Nanobody design against an HPt domain-containing protein

Our target is an HPt domain-containing protein, or possibly just one domain of it. The site is largely helical, taking in target residues T9 to M11, a stretch from D16 to Y29, and another from H53 to S61, with D12 and D14 in a loop. All the structures and outcomes here are predictions from a structural model, plausible but unverified by experiment.

The target sequence is: MINFEVLNTYMDNDVDIIFAVFSTYMEDYEDGLERINQLNQDQNWPELFLLSHSLKGILSSFGEESAVSALNNIEEHTRDNIAPDSGDLAIVNKELVTINQQITDYLSNMD

The binder is a 113-residue nanobody, numbered sequentially along the chain, and it starts as: EVQLVESGGGVVQPGGSLRLSCVASRIDFEFAGFAWYRQTPGNQRDWLATIIGEGFTAYADSVKGRFTVSRDNAKNTVYLQMNSLRPEDTALYYCRDLVLGYWGQGTLVTVSS

Here is the predicted structure of the unmutated complex.
Amino acid sequence: MINFEVLNTYMDNDVDIIFAVFSTYMEDYEDGLERINQLNQDQNWPELFLLSHSLKGILSSFGEESAVSALNNIEEHTRDNIAPDSGDLAIVNKELVTINQQITDYLSNMD
Amino acid sequence: EVQLVESGGGVVQPGGSLRLSCVASRIDFEFAGFAWYRQTPGNQRDWLATIIGEGFTAYADSVKGRFTVSRDNAKNTVYLQMNSLRPEDTALYYCRDLVLGYWGQGTLVTVSS
Repeated sequence: MINFEVLNTYMDNDVDIIFAVFSTYMEDYEDGLERINQLNQDQNWPELFLLSHSLKGILSSFGEESAVSALNNIEEHTRDNIAPDSGDLAIVNKELVTINQQITDYLSNMD
Repeated sequence: EVQLVESGGGVVQPGGSLRLSCVASRIDFEFAGFAWYRQTPGNQRDWLATIIGEGFTAYADSVKGRFTVSRDNAKNTVYLQMNSLRPEDTALYYCRDLVLGYWGQGTLVTVSS
């Protein structure tokens, strides 16, 4: 889940920056969970690697640790064209739902 | 300690373009996030753009569609491409490392006829 203490430090405690970053994340990655699952089902390891790498980098800036750790493992497997572990996929599936809810709640409260 | 050096500022006419560079040293550049800010005399620094990871970017409304932030990891450099420049874009432009919060010394952009 997002660590708002880390996030606020990274975003200069600036709610306008956080709003812009979160809005862009929802535009580009709201469906990230669905994309991960589809790429895994298709065995498209190169694209799953790229998506996992991108999400890991972004969520690290949000102070997130659980999904980041699982995405790192997925990235390492898919770099070598190896299927991800089901345990790591389960963690990412759970955490991305939570992260999307945290972002949606934050954006709803900025009015 | 992290060092950030901005360059590419200058004098340009309205409607013109400039590309600013920020060279970073003594930082793990591939994992660092960066932001561009600008400042006019007597005012606080205004956030313009942020780049996280390899290409996740966000922009302030005032520059969205005109400014593009990018990075080149091989050169340890962050760029700000500024198009359709207006007189109100005249400012001292800074890059900032988001991990440790270091600032560069800035590069001056002047937009005037």

At the outset, the binder's CDR2 sets I52 against target Y10 and S61, E54 against H53, and A58 against A20 and V21, while its F56 nestles among V21, T24, Y25, Y29 and I58. The backbone of G33 in CDR1 hydrogen-bonds to target Y10. From CDR3, L98 rests on that same tyrosine and R96 forms a salt bridge with target D12. In the framework, Y37 hydrogen-bonds to D12 and W47 covers target I17 and A20.

Every swap is made in the binder, and each variant is compared with the baseline, meaning the best design so far.

Variant 1. L98M, in CDR3, is predicted to boost binding. Leucine touches only target Y10, whereas methionine keeps that contact and extends to target M11. Binder I52 also settles against target V21. A longer, unbranched side chain probably follows this hydrophobic surface more easily. M98 joins the baseline.

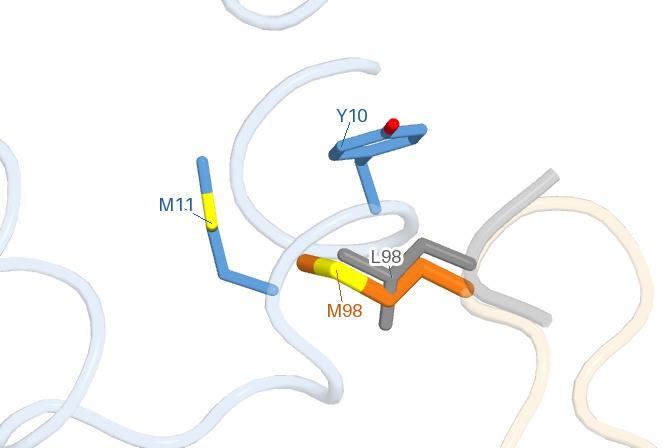
L98M beside target Y10 and M11, with the old side chain in gray, the new one in orange and target residues in blue. Only one of the repeated predictions is pictured each time, with dashes for its possible hydrogen bonds; the text goes by what most predictions agree on, which may be fewer bonds.

Variant 2. T50W, in CDR2, comes out far behind in the prediction. The threonine only grazes target I17, and tryptophan reaches M11, V21 and S61. But binder G33 loses its hydrogen bond to Y10, E54 loses its bond to H53, and I52 leaves V21. In this setting, the large ring seems to fit only by disturbing its neighbours. The baseline stays.

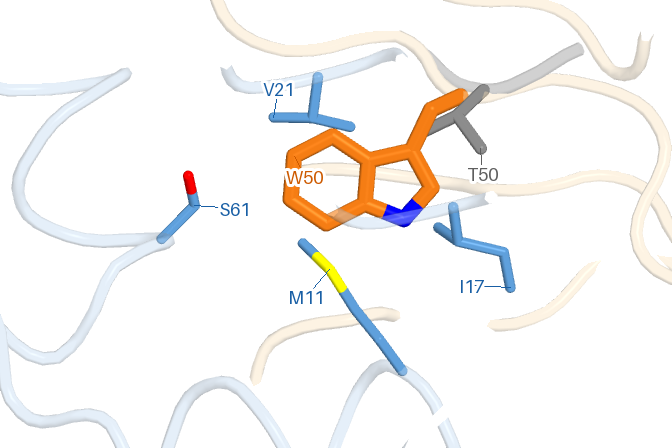
T50W with target M11, I17, V21 and S61.

Variant 3. Y59F, also in CDR2, is predicted to be tolerated, with little change either way. Both rings just brush target A20, so the hydroxyl appears to do little at the interface. Binder R96 lies less closely against target D12, at no evident cost. We keep Y59.

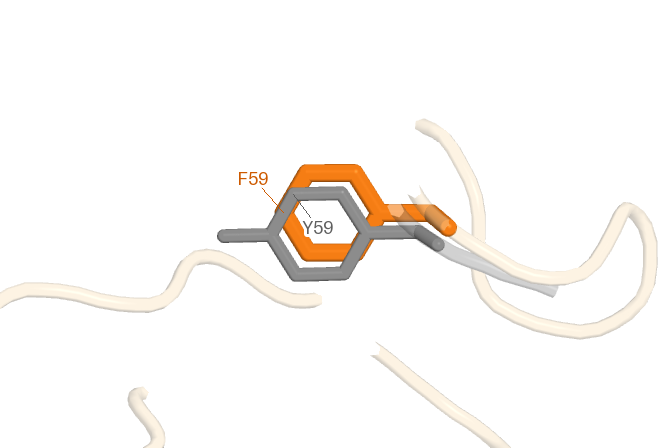
Y59F, with no target residue near enough to draw.

Variant 4. G33Y in CDR1 and M98W in CDR3 together underperform in silico. Y33 trades glycine's backbone bond to target Y10 for contact with Y10, S60 and S61, plus a hydrogen bond to the S61 backbone. W98 adds target I17 to methionine's partners. Meanwhile binder I52 shifts from Y10 and V21 to I58, and R96 loosens against D12. The added bulk may crowd the site, though we cannot blame either swap alone. Neither is kept.

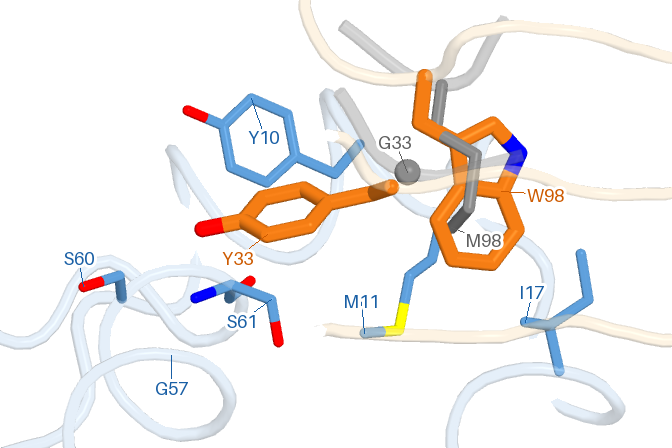
G33Y and M98W with target Y10, M11, I17, S60 and S61.

Variant 5. M98R is predicted to diminish binding. Arginine stays on target Y10, hydrogen-bonds to its backbone and forms a salt bridge with D12, which sounds attractive. However, it gives up methionine's contact with M11, and binder R96 sits less snugly on D12. Perhaps a second arginine merely competes for the same aspartate while sacrificing hydrophobic contact. M98 remains.

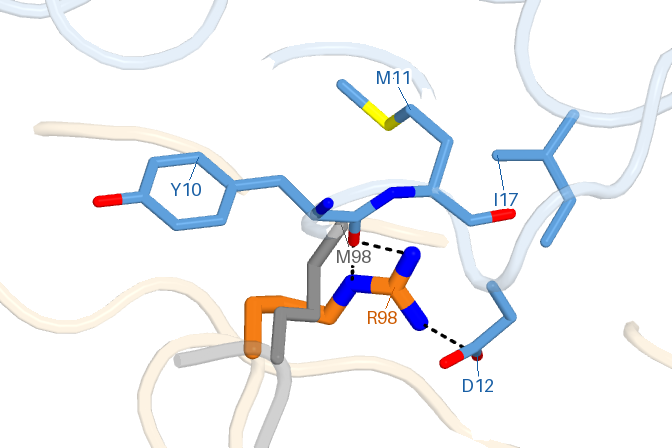
M98R with target Y10, M11, D12 and I17.

Variant 6. F56Y, in CDR2, is predicted to be severely damaging. Phenylalanine occupies the pocket formed by target V21, T24, Y25, Y29 and I58, but with tyrosine the model cannot place the binder reliably. We have no new contacts to read, though a snug, mostly nonpolar pocket could well lack room for a hydroxyl. F56 stays.

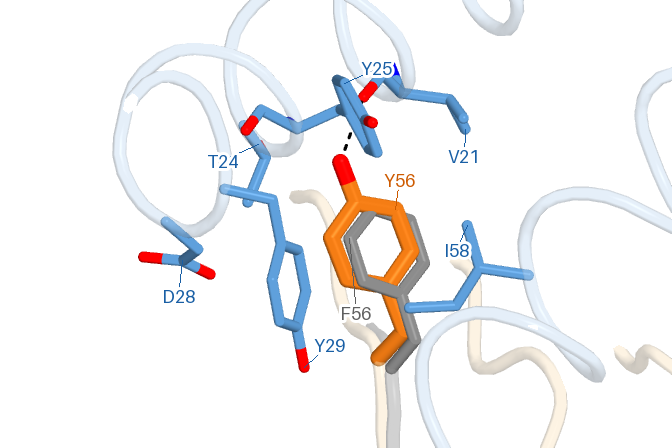
F56Y with target V21, T24, Y25, Y29 and I58.

Variant 7. I52F, in CDR2, is far inferior by the score. The ring retains isoleucine's contacts with target Y10, V21 and S61 and adds M11. Binder E54 gains G57, while R96 eases away from D12. These contacts do not explain so large a drop, although the ring may be too bulky for the space. We keep isoleucine.

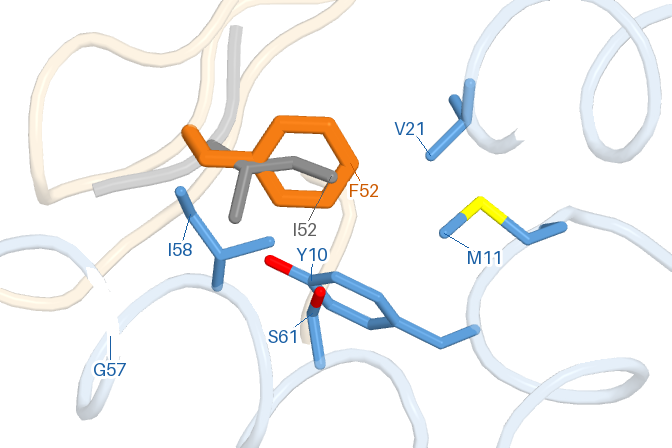
I52F with target Y10, M11, V21 and S61.

Variant 8. G33I in CDR1 and V99T in CDR3 together come out ahead in the prediction. I33 replaces the backbone hydrogen bond with side-chain contact on target Y10 and S61, and T99 leans on Y10, which valine hardly reached. Binder I52 and M98 withdraw from Y10, and R96 lies less closely on D12, though its salt bridge survives. Filling the space beside glycine plausibly helps, but the swaps share the credit. Both enter the baseline.

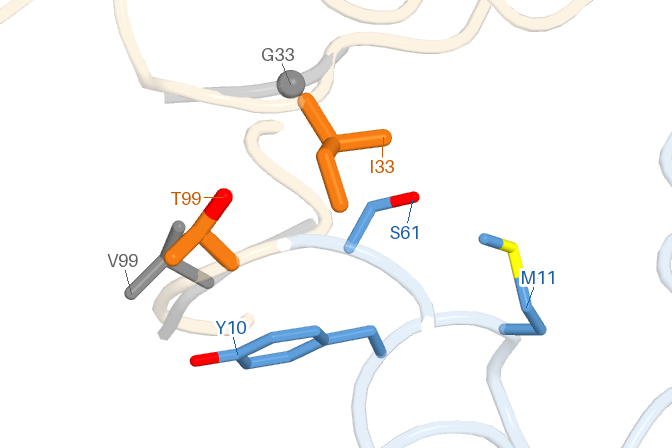
G33I and V99T with target Y10, M11 and S61.

Variant 9. Y59L leaves the prediction essentially unchanged. Like tyrosine, leucine only skims target A20. Having now removed first the hydroxyl and then the ring, we can infer that this side chain contributes little to the interface. Y59 is retained.

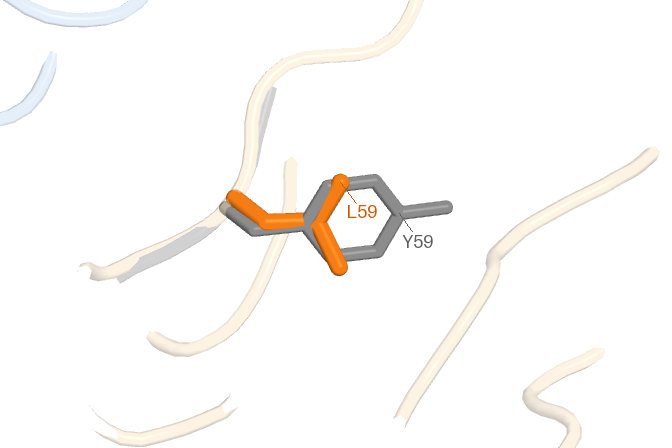
Y59L, with no target residue within drawing range.

Variant 10. F56D is predicted to diminish binding sharply. Aspartate hydrogen-bonds to target Y29 and still touches I58, but it abandons V21, T24 and Y25. A single polar bond is probably poor payment for emptying a hydrophobic pocket and bringing a charge into it. The swap is dropped.

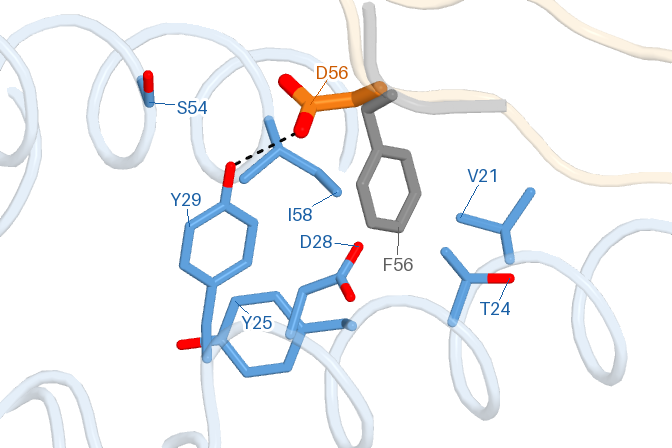
F56D with target V21, T24, Y25, Y29 and I58.

Variant 11. I52R in CDR2 and R96I in CDR3 together underperform badly in silico. In the baseline, I52 rests on target V21 and S61, and R96 pairs with D12. The variant yields no trustworthy arrangement of the complex. It puts a charge on an uncharged patch and also removes a salt bridge, and either could be responsible. Neither swap goes forward.

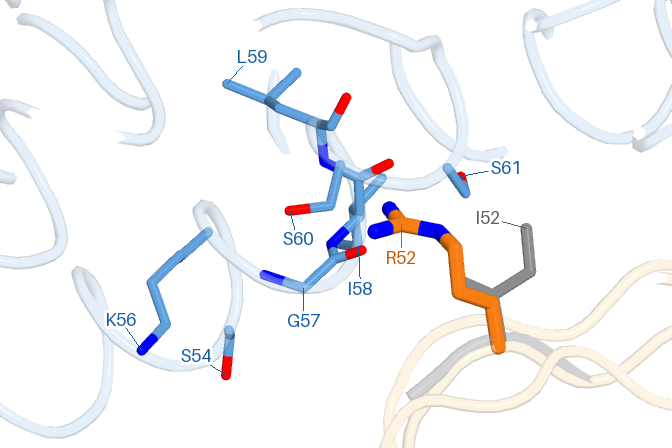
I52R near target G57, I58, S60 and S61, with the variant laid onto the earlier design's pose.

Variant 12. I33P is inferior by the score. Isoleucine sits firmly on target Y10 and S61, whereas proline makes only glancing contact with them. Its compact ring presumably lacks the reach, and it may also constrain the CDR1 backbone. I33 stays.

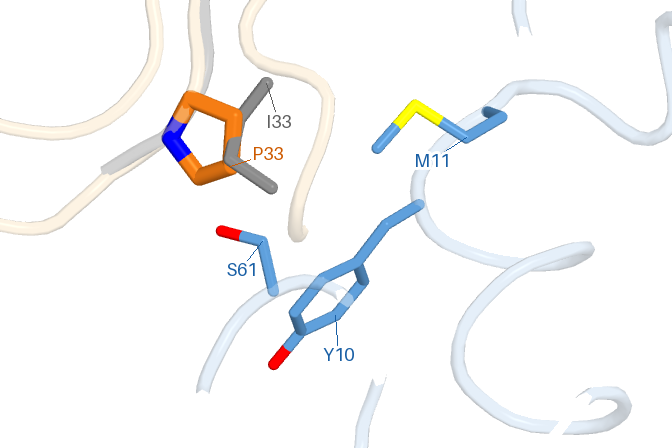
I33P with target Y10, M11 and S61.

Variant 13. For I52D, the prediction is severe damage. Isoleucine's contacts with target V21 and S61 give way to a complex the model cannot settle on. This time position 52 changes alone, which suggests that a carboxylate is unwelcome on this partly hydrophobic surface. The baseline is unchanged.

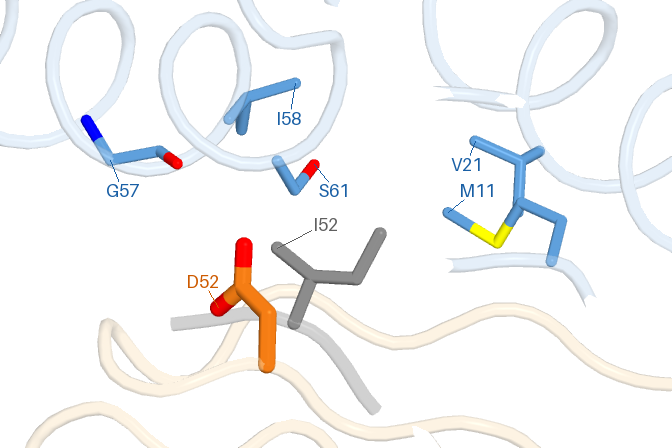
I52D with target M11, V21, I58 and S61.

Variant 14. M98I comes out behind in the prediction. Methionine in this baseline lies on target M11, while isoleucine touches Y10 instead. Binder Y37 recovers a hydrogen bond to D12, but that does not make up the difference. As with leucine, a shorter, branched side chain seems unable to reach M11. We keep methionine.

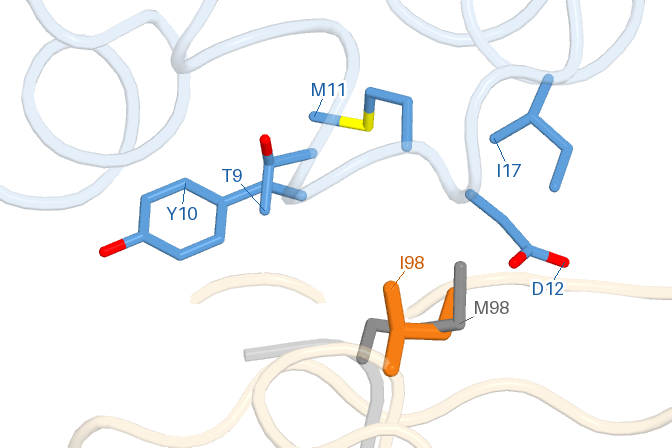
M98I with target Y10, M11 and D12.

Variant 15. T57N, in CDR2, is predicted to be neutral. Threonine and asparagine both sit at the fringe of target T24, so exchanging one small polar group for another alters little. T57 stays.

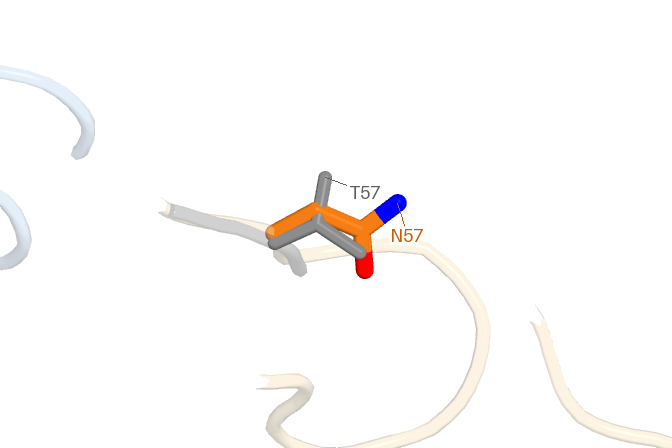
T57N, with no target residue close enough to show.

Variant 16. T50W, tried again on the present baseline, is predicted to be advantageous. Where threonine scarcely meets target I17, tryptophan spreads over M11, I17, V21 and S61 and hydrogen-bonds to the Y10 backbone. Binder Y37 regains its bond to D12 and M98 returns to Y10, although I52 leaves V21. Why the reversal from variant 2? The two backgrounds differ only by G33I and V99T, and the G33 bond that was broken then is no longer there to lose. That pair may let the ring seat more favorably. W50 joins the baseline.

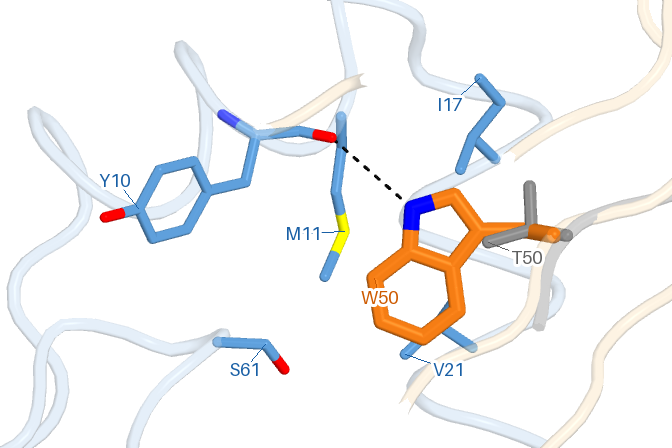
T50W with target Y10, M11, I17, V21 and S61.

Variant 17. I52M underperforms in silico. Methionine moves off target S61 toward G57 and I58. Binder I33 and W50 lose S61 as well, and Y37 loses its bond to D12. Isoleucine's compact, branched shape seems to help hold this cluster together, so hydrophobicity alone is apparently not enough. I52 remains.

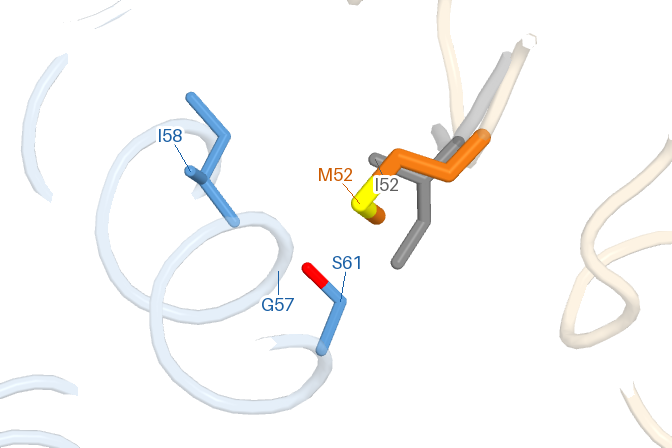
I52M with target G57, I58 and S61.

Variant 18. I33M is predicted to diminish binding. Methionine touches the same target residues as isoleucine, Y10 and S61, and the losses appear elsewhere. Binder W50 no longer bonds to the Y10 backbone, Y37 releases D12, and I52 slips off S61. The longer, more flexible side chain may support its neighbours less well. We keep I33.

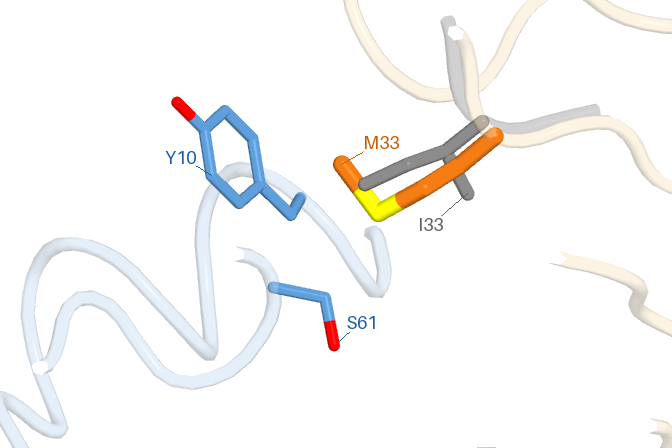
I33M with target Y10 and S61.

Variant 19. F56Y, repeated on the newer baseline, again falls far behind in the prediction. Phenylalanine is enclosed by target V21, T24, Y25, Y29 and I58, but tyrosine keeps only a faint contact with Y29. This supports the idea that the pocket cannot accommodate the hydroxyl. F56 is retained.

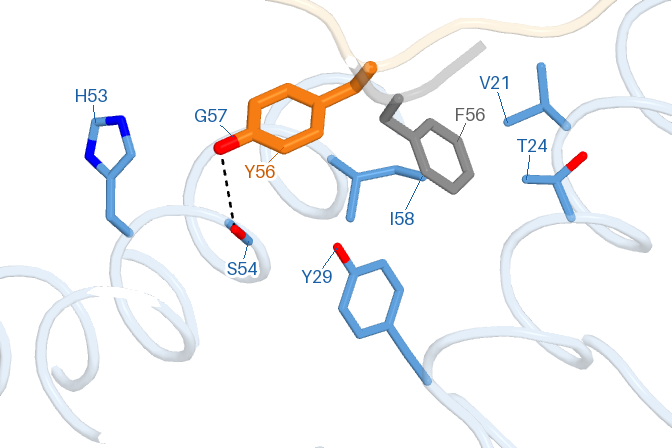
F56Y with target V21, T24, Y29 and I58.

The best design overall is variant 16, carrying G33I, T50W, L98M and V99T. It is predicted to be far superior to the starting nanobody, and its interface is modelled with confidence.

Its sequence is: EVQLVESGGGVVQPGGSLRLSCVASRIDFEFAIFAWYRQTPGNQRDWLAWIIGEGFTAYADSVKGRFTVSRDNAKNTVYLQMNSLRPEDTALYYCRDMTLGYWGQGTLVTVSS

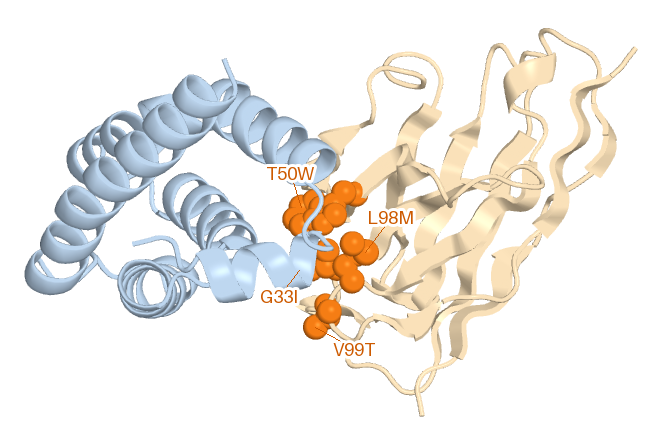
The final complex, with the target in pale blue, the binder in pale orange and the side chains that differ from the start as orange spheres.

So what does this target want from a binder? The predictions favor closely fitted hydrophobic side chains, with polar contacts alongside. Binder position 56 calls for phenylalanine in the pocket of target V21, T24, Y25, Y29 and I58, where both a hydroxyl and a charge fare very poorly. Around target Y10 and S61, the model prefers isoleucine at binder positions 33 and 52. Avoid proline or methionine at 33, and methionine, phenylalanine or aspartate at 52.

Tryptophan at binder position 50 covers target M11, I17, V21 and S61 and bonds to the Y10 backbone, but it is favored only once I33 and T99 are present, so a rejected swap can deserve another try after its surroundings change. At position 98, the predictions favor methionine, which reaches target M11, over leucine, isoleucine or arginine.

Binder Y37 and R96 supply the polar partners for target D12, while W47 and A58 cover I17, A20 and V21, although none of these is tested alone. Binder positions 57 and 59 appear indifferent to the swaps tried. Throughout, the predictions favor side chains that add contact while fitting in with their neighbours, and extra bulk or an extra salt bridge is no guarantee of that.